A proline in one of the target's loops lay amid a surface crowded with arginines and aspartates, a small nonpolar ledge in otherwise charged terrain. The target was a bacterial L,D-transpeptidase catalytic domain-containing protein, and the binder was a helical miniprotein of 75 residues. Every structure and binding effect described here was computed, and none was measured.

Target sequence: MTPGGPPGGPSLRDTAKPGPWDLVLTPTHLRFAGLRFPCTIGRGGLTSTKREGDGATPRGVHAIVGAYYRPDRMTRPVAWAQPIGPRDLWSDDPRDPAYNTHVTAPHPFGHESLRRADPMYDLVLVADWNWPDAVPGKGSAIFIHQWRGPGRPTAGCVALRRDHLRAITARLKTYSRLVIA

Starting binder: MSRETLQQFADDPALINNLSIAQLRELKAALEAVAGDATEKQRKLLAKVRGIVRWRDDEENDPESRAFRRAMGWD

This is the structural model for those sequences.
Amino acid sequence: MTPGGPPGGPSLRDTAKPGPWDLVLTPTHLRFAGLRFPCTIGRGGLTSTKREGDGATPRGVHAIVGAYYRPDRMTRPVAWAQPIGPRDLWSDDPRDPAYNTHVTAPHPFGHESLRRADPMYDLVLVADWNWPDAVPGKGSAIFIHQWRGPGRPTAGCVALRRDHLRAITARLKTYSRLVIA
Amino acid sequence: MSRETLQQFADDPALINNLSIAQLRELKAALEAVAGDATEKQRKLLAKVRGIVRWRDDEENDPESRAFRRAMGWD
């Protein structure tokens, strides 16, 4: 289970039309709070049939279940954001009983480190795609993170400018969702 | 930064994952100072660190980003 997350979650509004405090994705922009923020998505485009490794961004209405940040590279963006330490990993191995969750080094299954040398994961929001009860092979985490630059696609995550991501994170409501239609 | 520490980073580049941007700038400068005597691993590390520092500098110095940060009251 990821540490932290907005209190309460979005359960009351799961089927409702998107509101202004939802993150509504198009292939080029993320709408939030009446503003549009340029973003990029998976190089495989949007999909309703996501599988591990397909490079695509999954359609759906997703809860935001956590935020992680580098405390040595930025101030805490919200009270519930969790610091990324040297041992913080994310399992991406379908054979792992902890597949698609936060784990701690050392870890005997395939994983990625949440600490990167580049700024990409200095702030990360976690969407609940295939989480926490992950179906092996259906795909690992969909993060919202900092992009490599405009027009640079991801392997499935949603990415945008650092300052925009920080502004969005600071203003999330407990019922805010990531809506990919 | 000692030559031993510099070689430790060159031998295990994943160690730079734990550095702040200030520490990455320090590492960059240390690698540049030994460039004429650098090992192949040290030269590869310098190229990587230069790219990361450039990415961060471009982001920080971008006029739209500066304007956005000022509008938000973030410096």

The binder's second helix and the following loop lay against target Arg70, Arg73 and Arg115 to Ala117. Its fourth helix crossed that proline, Pro119, while its fifth helix and tail ran along the target helix that included Asp163 and Ala167. The starting design served as the current lead.

## Variant 1: position 55

The change was tryptophan 55 to glutamate, replacing a ring that rested on target Asp118, Pro119, Met120 and Arg148. Think of it as a large predicted downgrade to binding. No reliable bound arrangement emerged. With its neighbors unchanged, the smaller, charged side chain probably could not make up for the lost packing.

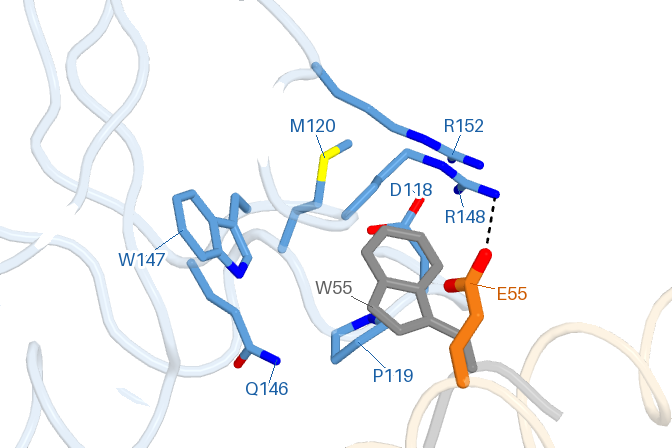
Tryptophan 55 to glutamate near target Asp118, Pro119 and Arg148, with the old side chain gray, the new one orange and target residues blue. The close-ups each come from a single predicted structure, whose polar contacts are dashed; the text follows the consensus of the predictions, so the two can differ.

## Variant 2: position 55

Tryptophan 55 to arginine put a positive charge in place of the same ring over target Pro119. This binder was predicted to underperform the current lead badly, and it could not be placed with confidence. Lost packing and repulsion from target Arg148 were both plausible causes.

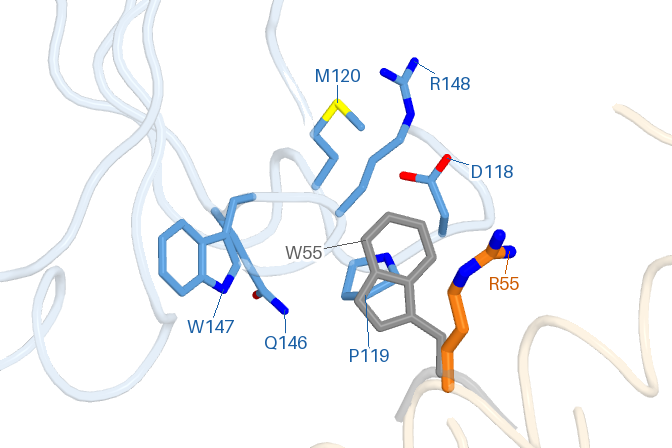
Tryptophan 55 to arginine, laid onto the earlier pose, near target Asp118, Pro119 and Arg148.

## Variant 3: position 74

Tryptophan 74 to leucine altered the binder's tail, where the ring touched target Asp163, Arg166 and Ala167. Predicted affinity rose above that of the starting design, and this variant became the current lead. Leu74 packed against target Arg166 and Ala167 and made a backbone hydrogen bond to the arginine, while binder Phe68 reached target Phe37. A more compact hydrophobic group may have let this end sit closer.

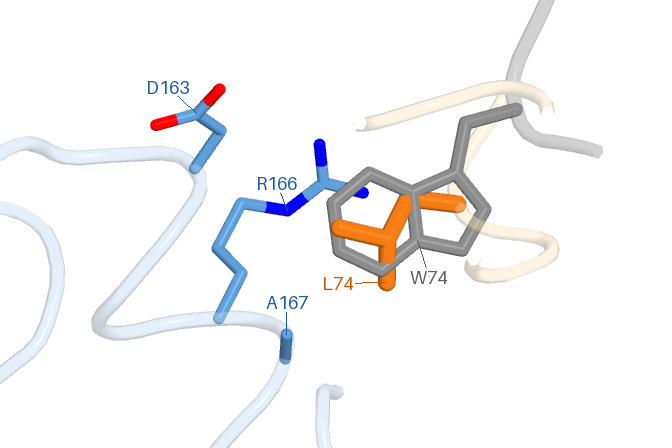
Tryptophan 74 to leucine beside target Asp163, Arg166 and Ala167.

## Variant 4: position 74

Leucine 74 to glycine removed the side chain lying on target Arg166 and Ala167. This amounted to a steep downgrade in modelled binding. Gly74 kept no stable contact with the target, suggesting that the tail needed a side chain to hold it down.

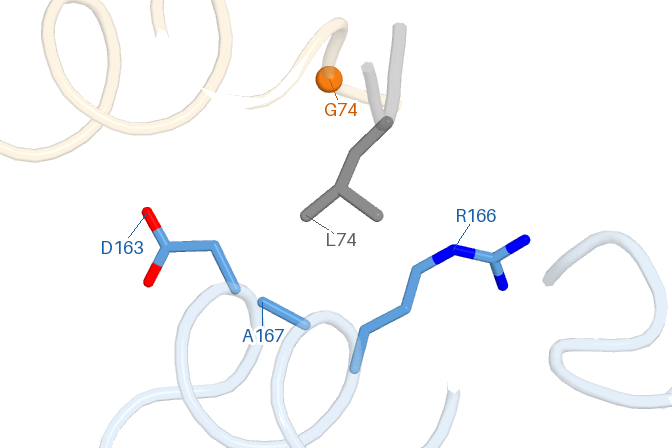
Leucine 74 to glycine beside target Asp163, Arg166 and Ala167.

## Variant 5: positions 19, 68 and 69

This variant combined leucine 19 to aspartate, phenylalanine 68 to histidine and arginine 69 to tyrosine. Leu19 had hydrogen-bonded through its backbone to target Arg70 and Arg73, Phe68 had touched target Phe37, Asp163, His164 and Ala167, and Arg69 had leaned on target Asp163. The binder was expected to fall far short of the current lead, and no dependable complex formed. A more polar ring at 68 may have hurt, but the changes could not be separated.

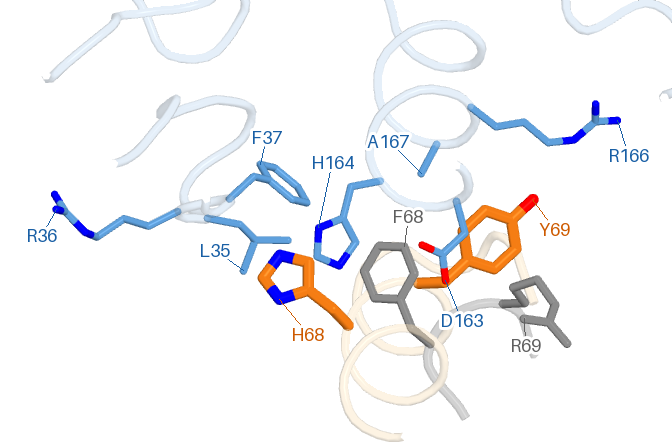
Phenylalanine 68 to histidine and arginine 69 to tyrosine near target Phe37, Asp163, His164 and Ala167.

## Variant 6: positions 21, 59 and 65

Here isoleucine 21 to threonine accompanied glutamate 59 to asparagine and serine 65 to alanine. Ile21 had grazed target Asp72 and Arg73, Glu59 had hydrogen-bonded to target Gln146 and touched Arg162, and Ser65 had hydrogen-bonded to target Asp163. Computed affinity sank far below the current lead's. The replacements only brushed the target, and binder Glu64 lost its salt bridge to target Arg161. The combined loss of polar contacts was a likely cause.

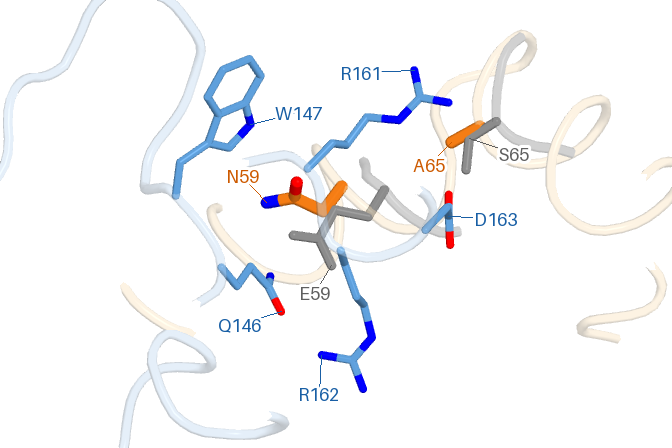
Glutamate 59 to asparagine and serine 65 to alanine near target Gln146, Arg161, Arg162 and Asp163.

## Variant 7: position 18

Asparagine 18 to phenylalanine replaced an amide that touched target Pro86 and hydrogen-bonded to Arg115. Think of this as a major predicted setback for binding. The ring packed on both residues, but that hydrogen bond vanished, as did the backbone bonds from binder Asn17 to target Arg70 and from binder Leu19 to target Arg70 and Arg73. Its bulk probably displaced the whole segment.

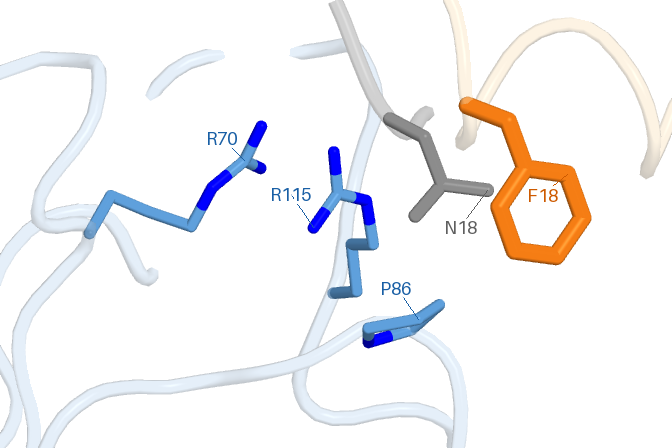
Asparagine 18 to phenylalanine among target Arg70, Pro86 and Arg115.

## Variant 8: positions 52, 59 and 74

The changes were isoleucine 52 to tryptophan, glutamate 59 to aspartate and leucine 74 to glutamate. The old residues had met the target at Ala117 and Asp118, at Gln146 and Arg162, and at Arg166 and Ala167, respectively. In the prediction, this binder trailed the current lead by a wide margin. Trp52 kept the same partners, Asp59 hardly reached the target, and Glu74 traded its packing for a salt bridge to target Arg171. That pairing apparently could not offset the combined losses.

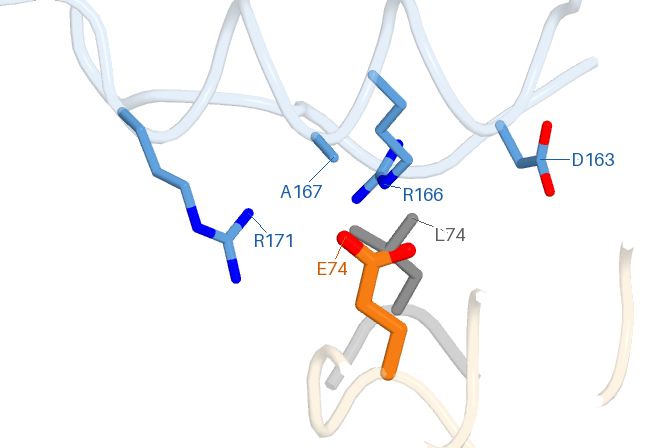
Leucine 74 to glutamate near target Arg166, Ala167 and Arg171.

## Variant 9: position 72

Methionine 72 to phenylalanine changed a residue that packed on target Ala167 and Arg171, with a backbone hydrogen bond to the latter. Expected affinity stayed about level with the current lead, which was retained. Phe72 lay against target Leu35 and Arg171 without that bond. Elsewhere, binder Glu59 and Ser65 gained hydrogen bonds while Glu64 lost its salt bridge, so gains and losses may have cancelled.

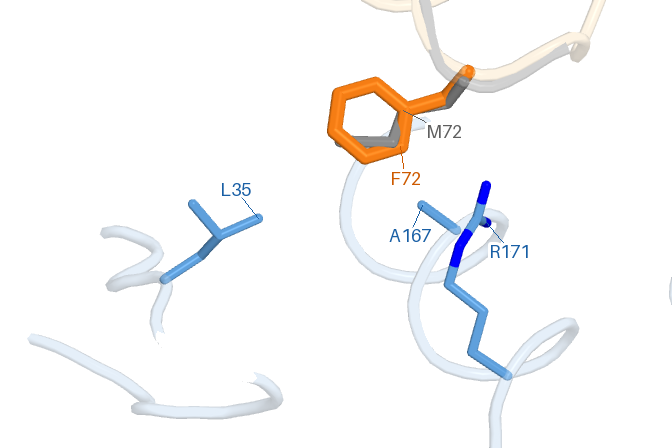
Methionine 72 to phenylalanine near target Leu35, Ala167 and Arg171.

## Variant 10: positions 17, 68 and 72

Asparagine 17 to glutamine came with phenylalanine 68 to tryptophan and methionine 72 to tyrosine. Asn17 had hydrogen-bonded to target Arg70 and the backbone of Ala117, while Phe68 and Met72 covered the target from Phe37 to Ala167 and Arg171. Together they were a predicted downgrade. Trp68 reached target Leu35 and hydrogen-bonded to His164, but Gln17 lost the bond to target Ala117, and Tyr72 lacked the one to target Arg171. The larger side chains may have fitted less precisely, though none could be singled out.

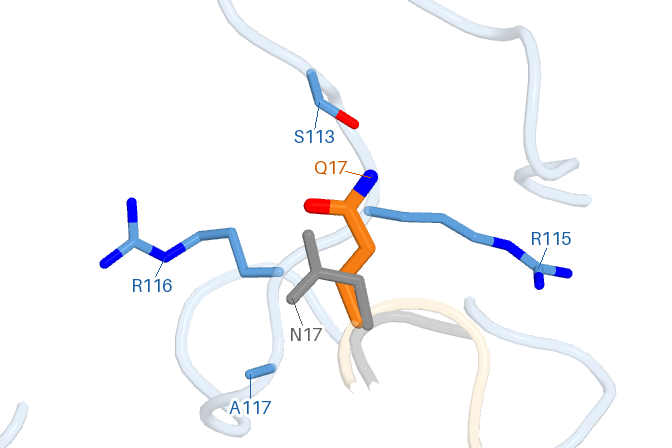
Asparagine 17 to glutamine beside target Arg115, Arg116 and Ala117.

## Variant 11: position 59

Glutamate 59 to tyrosine replaced the acid that hydrogen-bonded to target Gln146 and lay against Arg162. The resulting binder was modelled as weaker than the current lead. Tyr59 packed on target Pro119 and Arg162 and hydrogen-bonded to the arginine, while binder Arg56 lost its packing there. The ring may have crowded its neighbor, and a negative charge near Arg162 was also gone.

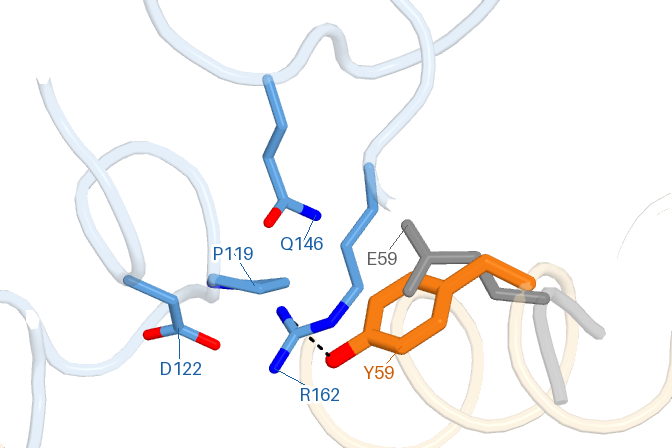
Glutamate 59 to tyrosine among target Pro119, Gln146 and Arg162.

## Variant 12: positions 18, 48 and 52

This variant carried asparagine 18 to leucine, lysine 48 to leucine and isoleucine 52 to glycine. Asn18 had engaged target Pro86 and Arg115, Lys48 had skimmed target Ala117, and Ile52 had covered target Ala117 and Asp118. Predicted affinity dropped far below the current lead's, with no trustworthy pose. Losing the amide, losing the packing at 52 or loosening the helix with glycine could each have contributed.

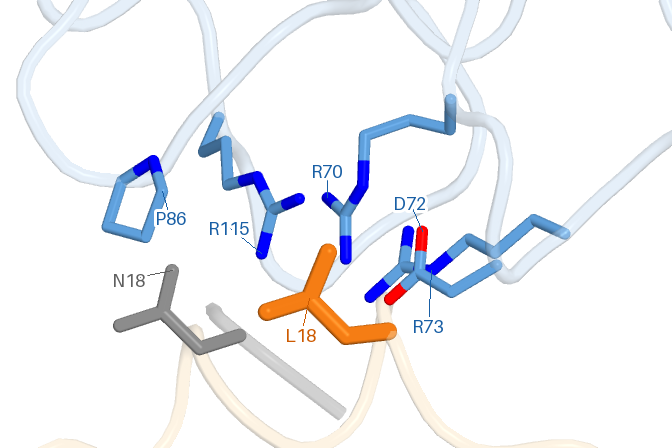
Asparagine 18 to leucine, laid onto the earlier pose, near target Arg70, Pro86 and Arg115.

## Variant 13: position 19

Leucine 19 to tyrosine altered a loop residue whose backbone hydrogen-bonded to target Arg70 and Arg73. Think of it as roughly neutral for computed binding, leaving the current lead in place. Tyr19 preserved those bonds, probably because they belonged to the main chain and the ring did not disturb it.

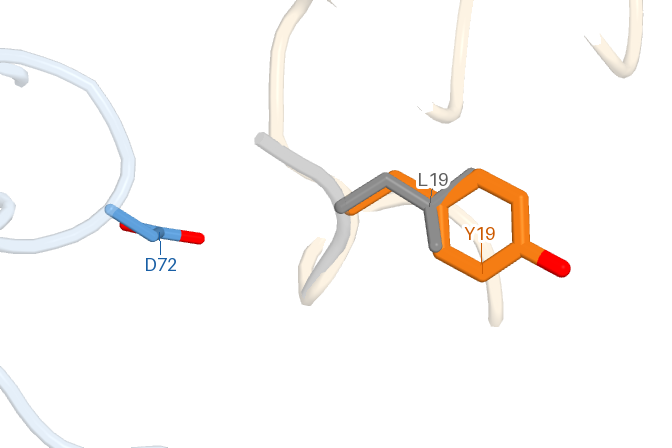
Leucine 19 to tyrosine near target Asp72.

## Variant 14: position 64

Glutamate 64 to proline replaced the salt-bridge partner of target Arg161. The binder was predicted to underperform the current lead. Pro64 touched target Asp163 instead, and the distant backbone bonds of binder Asn17 and Leu19 to the target's arginines disappeared. Losing the charge pair, or stiffening the backbone, may have shifted the entire binder.

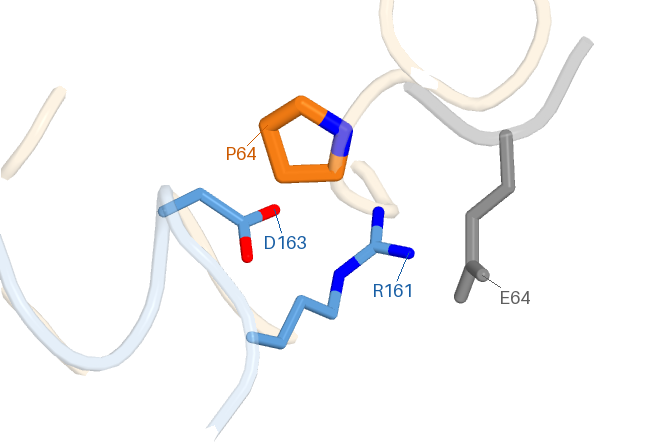
Glutamate 64 to proline near target Arg161 and Asp163, with the old binder laid onto the new pose.

## Variant 15: position 65

Serine 65 to threonine added a methyl group to the residue that hydrogen-bonded to target Asp163. Modelled affinity fell far beneath the current lead's, and no convincing complex remained. Branching may have been awkward in this helix, but the contacts did not explain so large an effect.

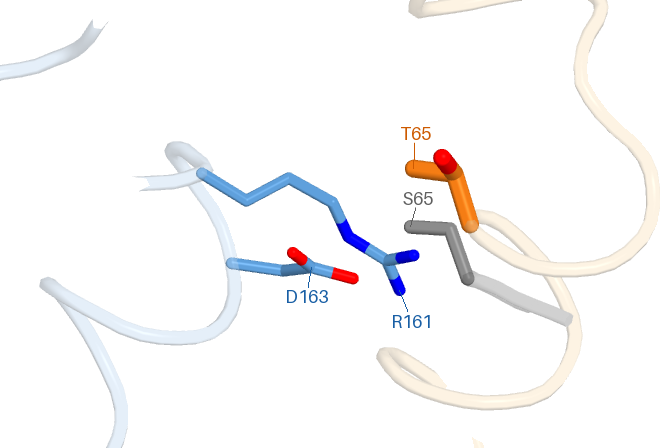
Serine 65 to threonine beside target Arg161 and Asp163.

## Variant 16: positions 55, 56 and 68

Tryptophan 55 to aspartate was joined by arginine 56 to glutamine and phenylalanine 68 to asparagine. Trp55 and Arg56 had both rested on target Pro119, with Arg56 also against target Arg162, and Phe68 had filled the patch by target Phe37. The set was a severe downgrade in expected binding, and its position on the target was uncertain. Removing aromatic packing from both helices probably left too little to seat them.

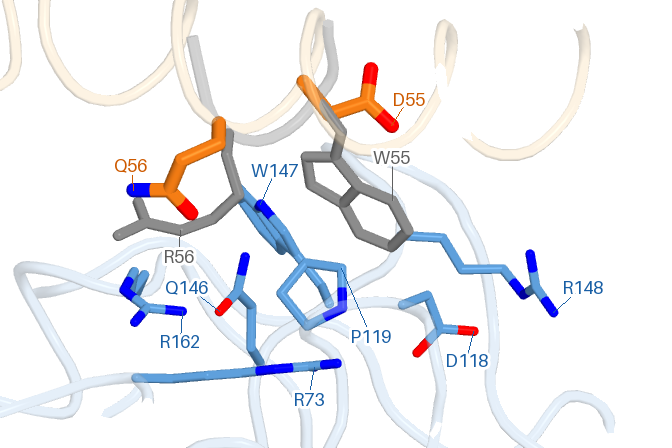
Tryptophan 55 to aspartate and arginine 56 to glutamine, laid onto the earlier pose, near target Pro119, Arg148 and Arg162.

## Variant 17: position 56

Arginine 56 to lysine kept the positive charge of a residue packed on target Pro119 and the like-charged Arg162. This binder was computed to lag far behind the current lead. Lys56 still touched target Pro119 and formed a salt bridge with Asp122, but it stayed near Arg162 without packing on it. A flat group may have mattered more here than the charge pair.

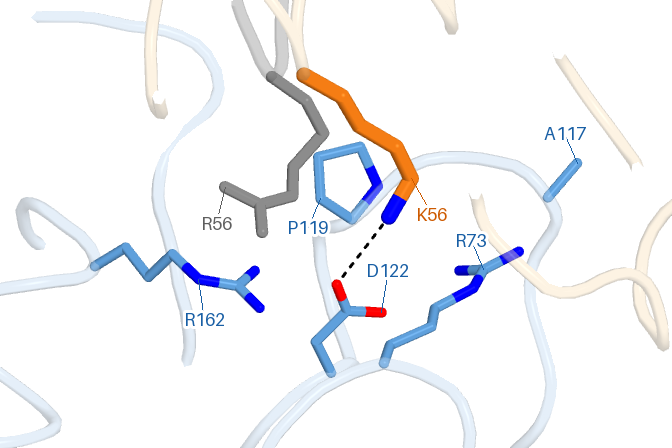
Arginine 56 to lysine among target Pro119, Asp122 and Arg162.

## Variant 18: positions 21, 55 and 56

The changes were isoleucine 21 to valine, tryptophan 55 to glutamate and arginine 56 to tyrosine. Ile21 had lightly touched target Asp72 and Arg73, Trp55 had spanned target Asp118 to Met120 and Arg148, and Arg56 had lain on target Pro119 and Arg162. Predicted affinity climbed above the current lead's, and all three changes were kept.

Val21 packed on target Arg73, while Glu55 touched target Pro119 and formed a salt bridge with Arg148. Tyr56 lay on target Pro119 and Arg162 and hydrogen-bonded to Arg73 and Asp122. Since Glu55 alone had fared badly in the starting design, its setting evidently mattered. Tyr56 plausibly supplied replacement aromatic packing while removing a repulsive charge, but no variant isolated it.

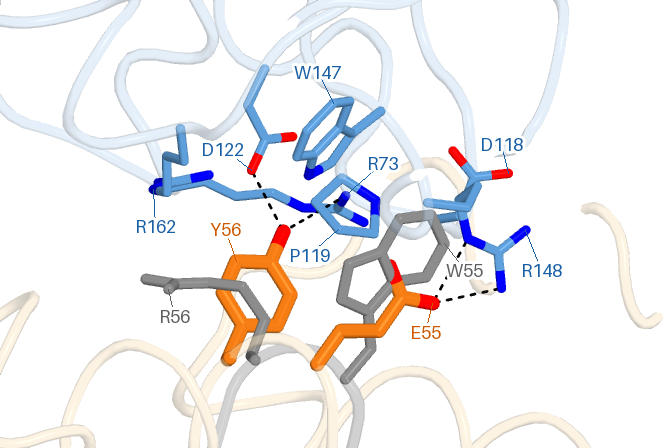
Tryptophan 55 to glutamate and arginine 56 to tyrosine among target Arg73, Pro119, Asp122, Arg148 and Arg162.

## What the target wants

Variant 18 was the best design overall, carrying Val21, Glu55, Tyr56 and Leu74. Its modelled interface was confident, and it was predicted to bind far better than the starting design.

Final binder: MSRETLQQFADDPALINNLSVAQLRELKAALEAVAGDATEKQRKLLAKVRGIVREYDDEENDPESRAFRRAMGLD

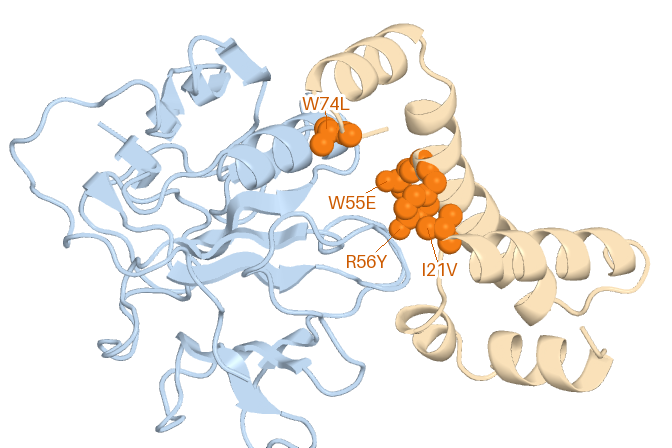
The final complex, with the target pale blue, the binder pale orange and side chains that differ from the start as orange spheres.

At one end, the predictions favored asparagines at binder positions 17 and 18, with the backbone at 17 and 19 undisturbed against target Arg70 and Arg73. In the middle, they favored hydrophobic packing at 52 and an aromatic ring over target Pro119, best as Tyr56 alongside Val21 and a Glu55 facing target Arg148. Along the target helix, they favored glutamates at 59 and 64 near Arg162 and Arg161, serine at 65 for Asp163, and Phe68 and Leu74 around Ala167. Position 19 tolerated tyrosine, and position 72 tolerated phenylalanine.

The predictions argued against bulk at 18, tyrosine at 59, lysine at 56, proline at 64, threonine at 65, glycine at 74, and removing the ring at 55 without another beside it. A new salt bridge was no guarantee of a predicted gain, and charge pairs appeared to help only where the surrounding packing held.